The surface this nanobody covers is a stretch of strands and loops where hydrophobic side chains lie between basic residues and an acidic loop. It belongs to the target, a Cupin 2 conserved barrel domain-containing protein from Mycobacteriales.

The target reads: MSRLIELWTGDDGQSHYAEREFDIPIQDALRVHATVTPAGGTYEWHTAPHRQYVITLTGTLRFTTRAGDKFVVTPGDVLLAHDTIGGGHRWELIDDQPWTRIYVELPQ

The starting binder reads: QLQLVESGGGLVQAGGSLRLSCTASGSIGDAGWFRQGPGKEREFVAYIIGKDGKQYYADSVKGRFTISRDNAKNTLYLQMNSLKSEDTAVYYCAAESAPDLDYDVWGKGTRVTVSS

The two are predicted to dock like this:
């Protein structure tokens, strides 16, 4: 069952996350692309480059916000990432699968 | 440093149940169960976040498997119900060694074989 996870910068300057109703409205998109990160991949602290959907097709990841909150993204999950400022987040693959995902870049 | 030992694997008929245990030599942070079937890469089964206890499951095991932990015993469990032949694999536990150390430690695995 697919989840929608929102990741945003709160008033405290830190990334927060919440699970949302799986509801993706009809809307404009700017660019679409796919990326594959080999198994064992990680990425250190960063902010989302822009508002985007990240649709995970393979791989299981642990996301960590700078404030220390953690959540897991699994295949079929959609992340709405717009923590474009502040403390940011990092992620790491936690199984032996590659992370295959589609990015849908949104206006703003 | 941190050591993890899995136990509870074995041969079981389809529809049966097993409980796996993973005993750690010290405190563990985030932790989970993974499995490797014949000819496959190791895949995610279940995971629990140490800070808030939130649990995550692979779609293939949702409703059948339950992850839990006993922090007093430094032990992670996987209750496996309604087992299917597709669940046949070596099951591994993995855990973050401590909240301040961002690397995972893996157990040696315990074999689960589900017969028809």
């Amino acid at each position: 069952m697919s989840r929608l996870i929102e990741l945003w910068t709160g008033d405290d300057g830190q990334s927060h996350y919440a699970e949302r109703e799986f509801d993706i409205p009809i809307q404009d998109a700017l660019r679409v692309h796919a990326t594959v990160t080999p198994a064992g991949g990680t990425y250190e602290w960063h902010t989302a480059p822009h508002r985007q959907y990240v649709i995970t097709l393979t791989g299981t990841l642990r996301f960590t916000t700078r404030a220390g909150d953690k959540f897991v993204v699994t295949p079929g999950d959609v992340l709405l990432a717009h923590d474009t400022i502040g403390g940011g987040h990092r992620w790491e693959l936690i199984d032996d699968q590659p992370w295959t995902r589609i990015y849908v870049e949104l206006p703003q | 440093q941190l050591q993890l030992v899995e136990s509870g694997g074995g041969l079981v008929q389809a529809g049966g149940s097993l409980r796996l245990s993973c005993t750690a030599s010290g405190s563990i942070g985030d932790a989970g169960w993974f499995r490797q079937g014949p000819g496959k890469e190791r895949e995610f089964v279940a995971y629990i976040i140490g800070k808030d206890g939130k649990q995550y499951y692979a779609d293939s095991v949702k409703g059948r498997f339950t992850i839990s932990r006993d922090n007093a015993k430094n032990t992670l469990y996987l209750q496996m119900n309604s087992l299917k032949s597709e669940d046949t694999a070596v099951y591994y536990c993995a855990a973050e060694s401590a909240p301040d150390l961002d690397y995972d430690v893996w157990g040696k695995g315990t074999r689960v074989t589900v017969s028809s």

Numbering is sequential along each chain and follows no antibody scheme. Every structure and binding outcome here is a computational estimate, and none has been measured.

At the outset, binder F34, F44, Y47 and Y56 cover a patch that includes target F71, V72, T74 and I94. Binder D30 and E96 form salt bridges with target R62 and K70, while binder R42 pairs with target D96. Each mutant is made from the best design so far, the incumbent, and compared with it.

## A larger ring and shifted charges

Does Y56W+E96L+L101D+Y103K improve or worsen binding? It improves predicted binding, and this mutant becomes the incumbent.

W56 still lies against target F71 and V72, but gives up tyrosine's contact with R3 and hydrogen bond to the V72 backbone. L96 trades salt bridges to target R62 and K70 for packing on R62, whose long side chain can offer leucine some nonpolar surface. D101 grazes target R90, and K103 has no steady partner. No single substitution can claim the gain.

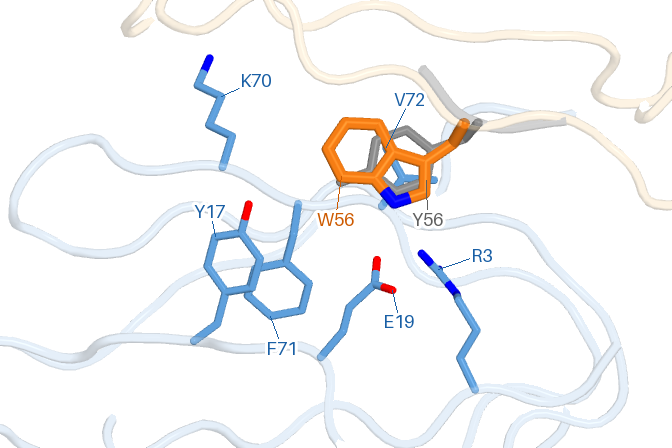
Y56W beside target F71 and V72, with the old side chain gray, the new one orange and target residues blue. In every panel, a dashed line is a polar contact in that particular model; some don't hold up in repeat predictions, and the text doesn't count them.

## Arginine at 47

Does Y47R+I49F+K51L+D100E raise, lower or preserve binding? It lowers predicted binding sharply, leaving no reliable pose.

In the incumbent, Y47 hydrogen-bonds to target R62 and rests on R62, V72 and I94. Arginine there might repel R62, and K51L also removes a salt bridge to target D69.

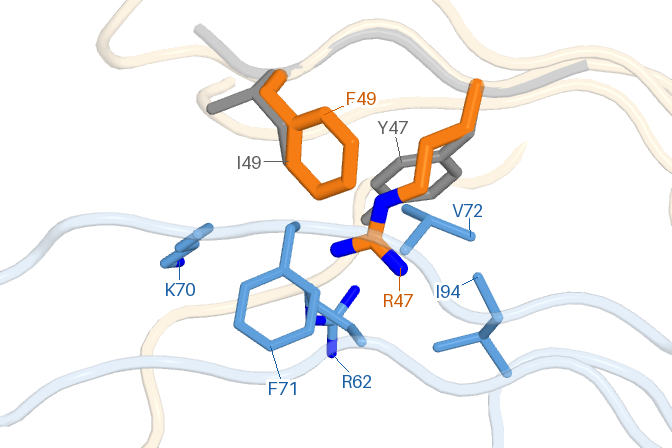
Y47R+I49F laid onto the incumbent's pose, near target R62, K70 and V72.

## Glutamate at 49

How does I49E+W56Y+L96A+D104Q affect recognition of the target? Predicted recognition suffers badly, and the binder cannot be placed with confidence.

I49 and L96 normally lean on target K70 and R62, respectively. Charging one binder position and shortening the other may undo that packing.

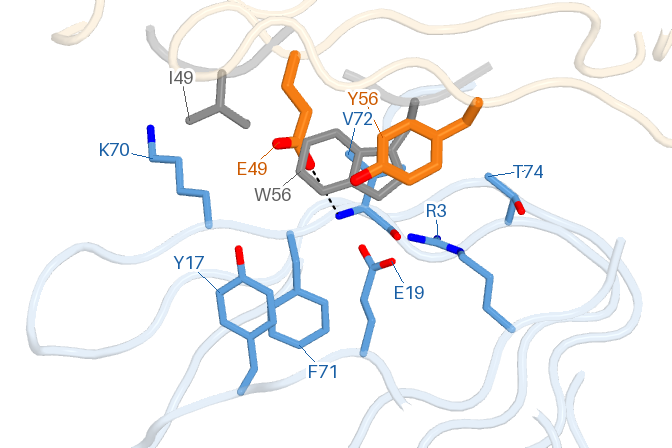
W56Y+I49E near target K70, F71 and V72.

## Aspartate at 96

Does L96D+D102S gain or lose affinity against the incumbent? It loses affinity in the prediction.

Binder D96 and D30 both gain salt bridges to target R62, and S102 removes a negative charge near target E44. That sounds helpful, yet the leucine packing disappears, as do backbone hydrogen bonds from binder R42 and P99. Covering R62 may matter more than pairing with its charge.

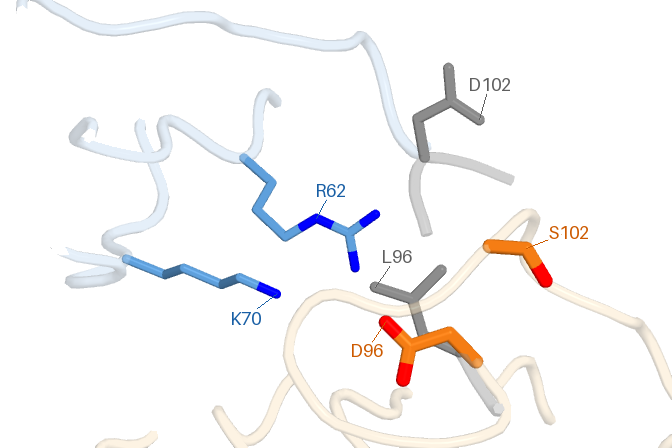
D102S+L96D near target R62 and K70, with the old binder laid onto the new pose.

## Positions 29 and 101

What does G29H+D101L do to affinity? It lowers the computed affinity greatly.

Neither new residue holds a steady contact. The light touch of D101 on target R90 goes, along with Y47's packing on target R62, but these small changes hardly explain so large a drop.

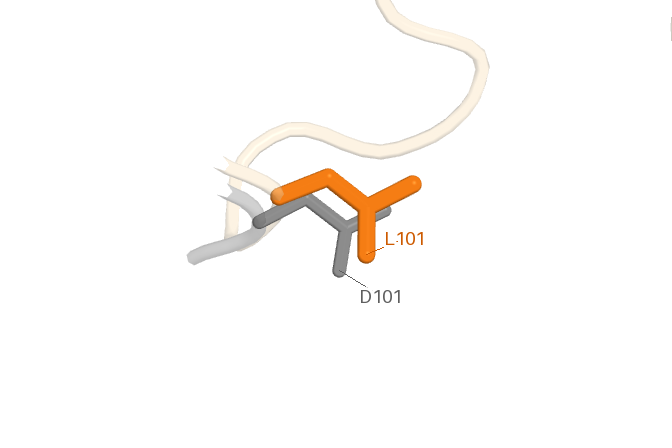
D101L, with no target residue near enough to draw.

## Tryptophan at 47

Is binding better or worse with Y47W+I49T+D52G+D102N? It is predicted to be much worse, with no dependable pose.

Tryptophan is bulkier than Y47 and lacks its hydroxyl, the likely hydrogen-bond partner of target R62. Threonine offers target K70 less nonpolar surface than I49. Either could matter, as could the other substitutions.

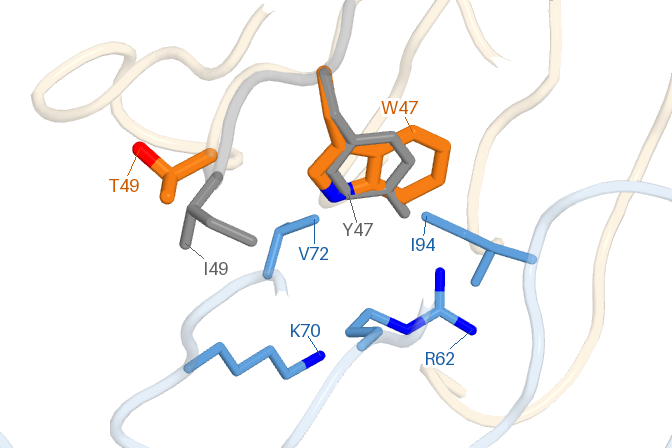
Y47W+I49T laid onto the incumbent's pose, near target R62, K70, V72 and I94.

## Positions 56 and 99

Is binding raised, lowered or preserved by W56Y+P99D? Predicted binding is roughly preserved, and the incumbent stays.

Y56 regains target R3 and the hydrogen bond to the V72 backbone, while D99 loses proline's backbone hydrogen bond to target K70. Either aromatic residue seems workable at 56, though opposing effects could be cancelling.

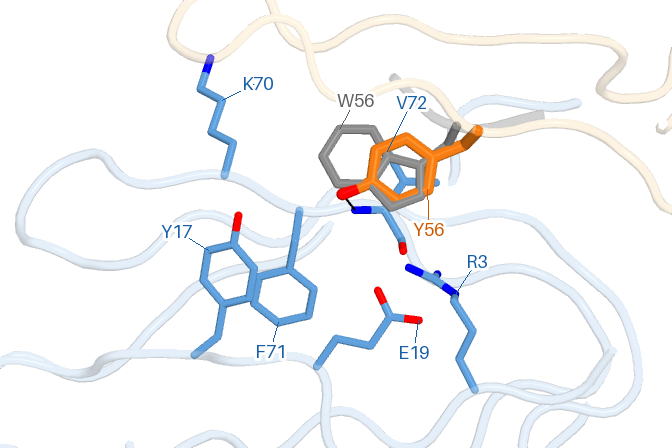
W56Y near target R3, F71 and V72.

## Leucine at 56

What happens to recognition with W56L alone? Modelled recognition suffers severely.

The binder adopts a different pose, with L56 against target T60, T74 and P75 instead of F71 and V72. Being hydrophobic is apparently insufficient here, and a broad ring may be what holds the original arrangement.

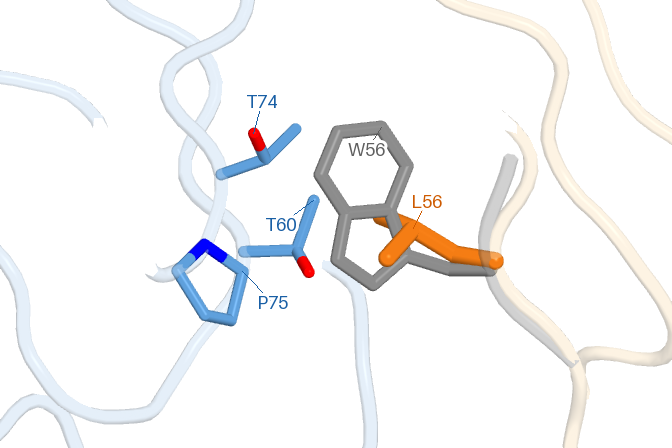
W56L near target T60, T74 and P75, with the old binder laid onto the new pose.

## Alanines at 50 and 96

Does the I49E+G50A+W56Y+L96A mutant gain or lose affinity? It loses a great deal of predicted affinity, and its placement is uncertain.

G50 has no steady contact to lose. The other substitutions all recur from an earlier failure, again suggesting that packing on target K70 and R62 matters.

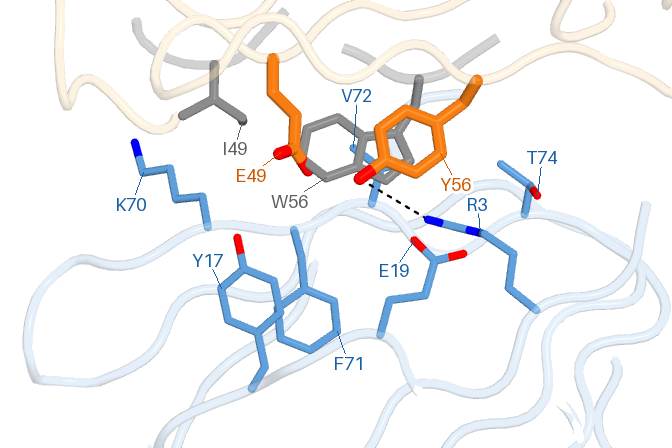
W56Y+I49E beside target K70, F71 and V72.

## Glutamine at 56

Where does W56Q+P99W take affinity? Far lower, according to the prediction.

The pose changes, with Q56 meeting target T74 and P75. W99 only brushes target D69, and the backbone bond to K70 is gone. The resemblance to W56L supports a need for a ring at 56.

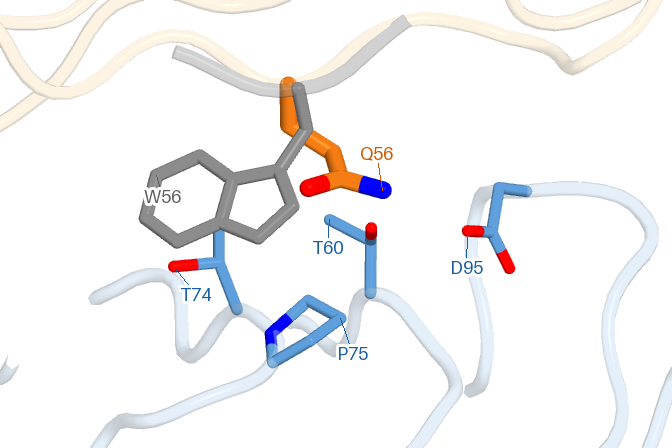
W56Q near target T74 and P75, with the old binder laid onto the new pose.

## Rearranging acids

Does D30E+I49L+P99D+D100T improve or worsen binding? It worsens computed binding markedly, and no trustworthy pose emerges.

In the incumbent, D30, I49 and P99 all engage target K70, while D100 makes a backbone hydrogen bond with target R90. With so many partners altered together, the cause cannot be assigned.

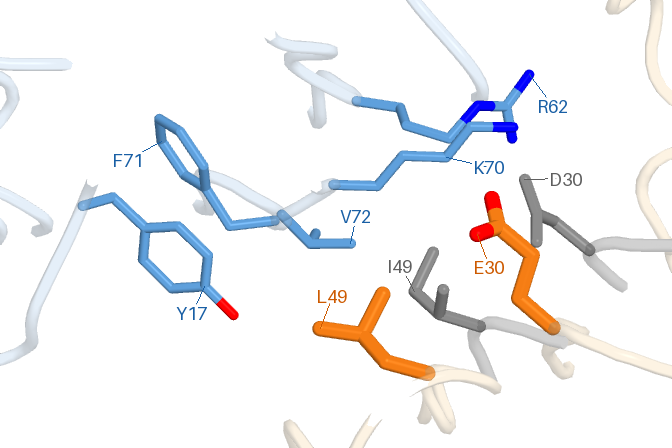
D30E+I49L near target R62 and K70.

## Glutamine at 104

Does D104Q alone raise, lower or preserve binding? It raises predicted binding and is carried forward into a new incumbent.

D104 forms a salt bridge with target R62, whereas Q104 nestles against target I94 and hydrogen-bonds to its backbone. The longer, neutral amide seems to reach a better partner. Notice that this same substitution belonged to a mutant that fared badly.

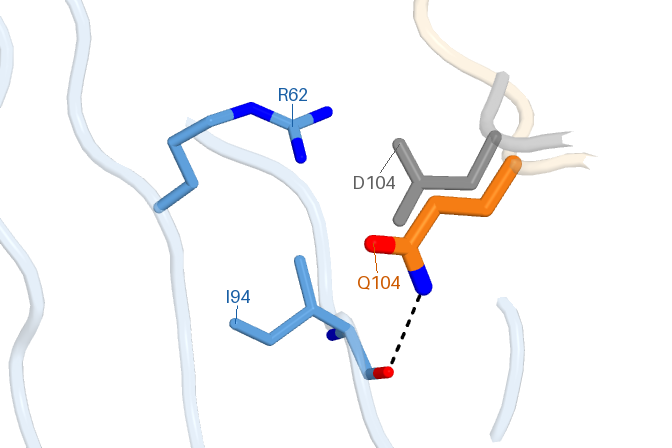
D104Q with target R62 and I94.

## Aromatics at 54 and 102

How well does the binder recognise its target after K54W+D102Y? Predicted recognition is far poorer, without a credible pose.

K54 hydrogen-bonds to target Y17, and D102 sits against target E92, near E44. Removing an acid from those acidic neighbours looks attractive, but one or both rings may be too bulky.

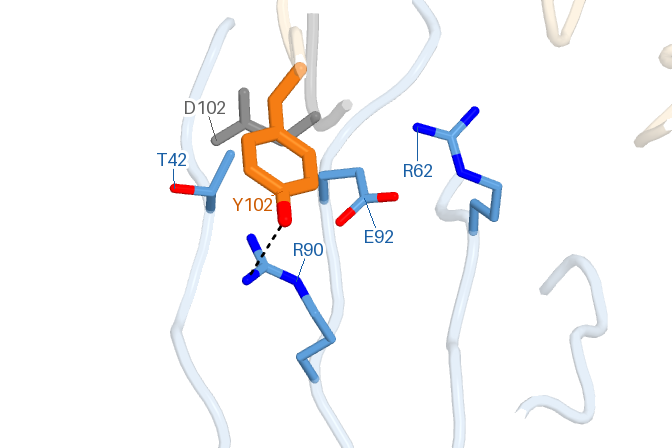
D102Y near target R62, R90 and E92.

## Glutamate at 30

Is affinity gained or lost with D30E alone? Much of the expected affinity is lost, along with confidence in the pose.

D30 forms a salt bridge with target K70. Glutamate keeps the charge and adds just one methylene, so the geometry here appears tight. This could also account for the earlier mutant containing D30E.

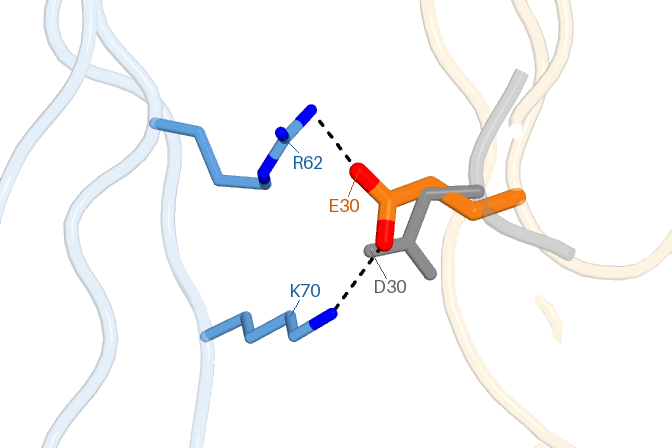
D30E beside target R62 and K70.

## Positions 28 and 49

What does I28G+I49L do to affinity? It raises predicted affinity, and both substitutions enter the incumbent.

Position 28 has no steady contact before or after, and L49 lies on target K70 as isoleucine does. Elsewhere, binder E41 gains packing on target D96, and binder E41 and F44 gain backbone hydrogen bonds with target Q97 and D95, respectively. Either substitution might let the binder settle more closely.

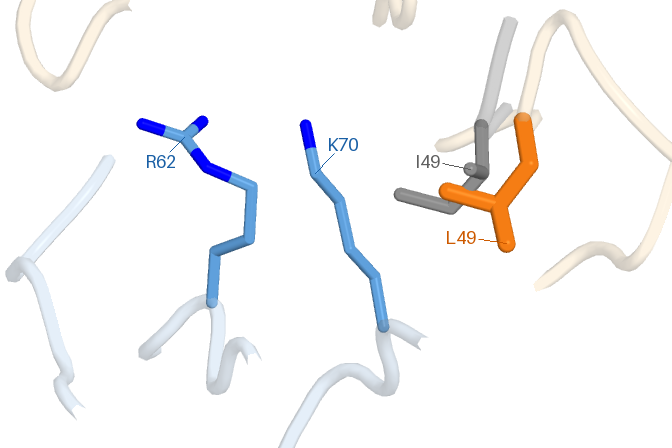
I49L beside target R62 and K70.

## Positions 47 and 102

Does Y47I+D102H help or harm binding? It harms modelled binding greatly, leaving the pose unresolved.

Isoleucine cannot reproduce tyrosine's side-chain hydrogen bond to target R62. Histidine may also disturb position 102, where aspartate now touches target E92 and shares a backbone hydrogen bond with R62.

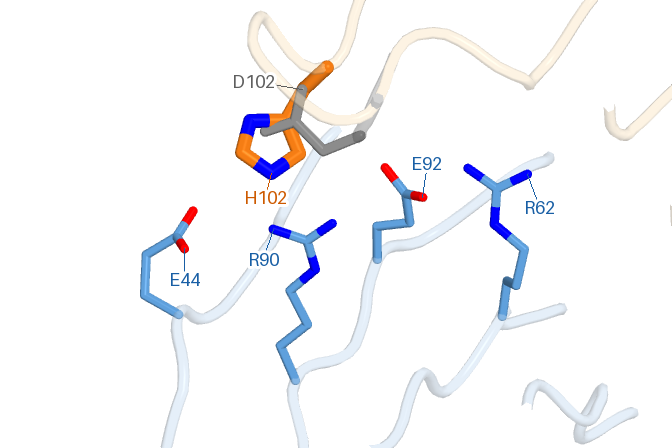
D102H among target E44, R62, R90 and E92.

## Three rings and an amide

Would D30W+L96Q+P99Y+D100Y raise, lower or preserve binding? It lowers predicted binding steeply, with no convincing placement.

The replaced residues all contact target K70, R62 or R90. Removing acids and adding bulk plausibly spoils the fit to this basic patch.

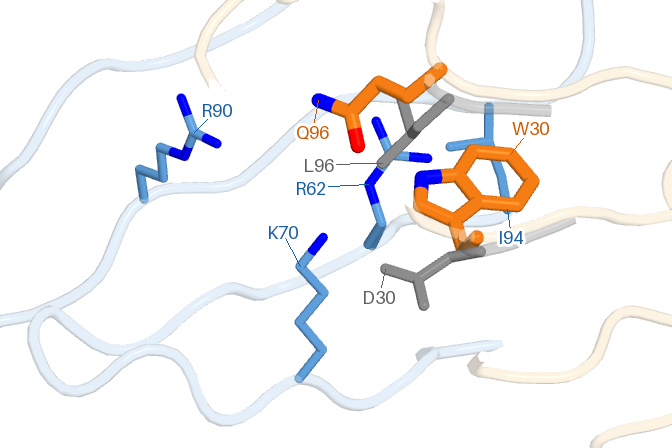
D30W+L96Q laid onto the incumbent's pose, near target R62, K70 and R90.

## What the target wants

The best design carries I28G+I49L+Y56W+E96L+L101D+Y103K+D104Q. It has a confidently modelled interface and is predicted to bind far better than the start.

Its sequence is: QLQLVESGGGLVQAGGSLRLSCTASGSGGDAGWFRQGPGKEREFVAYILGKDGKQWYADSVKGRFTISRDNAKNTLYLQMNSLKSEDTAVYYCAALSAPDDDKQVWGKGTRVTVSS

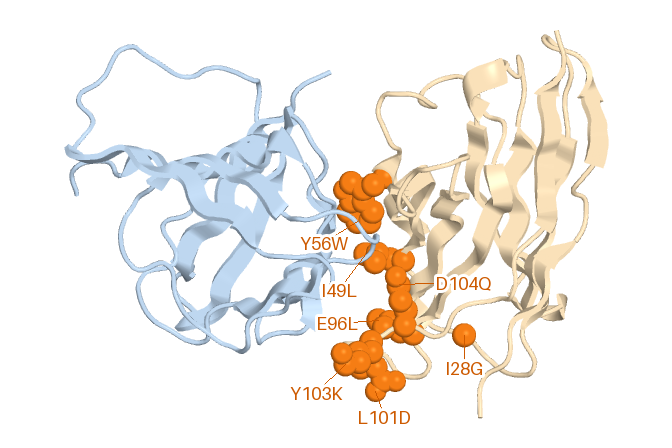
The final complex, with the target pale blue, the binder pale orange and side chains that differ from the start as orange spheres.

The predictions favor an aromatic residue at binder 56 over target F71 and V72, and glutamine at 104 against target I94. Around target K70 and R62, they favor a short aspartate at 30, with leucines at 49 and 96 and tyrosine at 47, although those last three positions are only tested in combinations.

Binder F34, E41, R42 and F44 hold the target's loop from I94 to Q97, and are never varied. Binder P99 and the aspartates at 100 to 102 engage target K70, R90 and R62 through backbone hydrogen bonds.

The predictions argue against lengthening D30 or putting leucine or glutamine at 56 and, less directly, against replacing Y47 or crowding 99 to 102 with rings. Extra salt bridges are no guarantee of improvement: on this surface, well-placed packing and hydrogen bonds can count for more.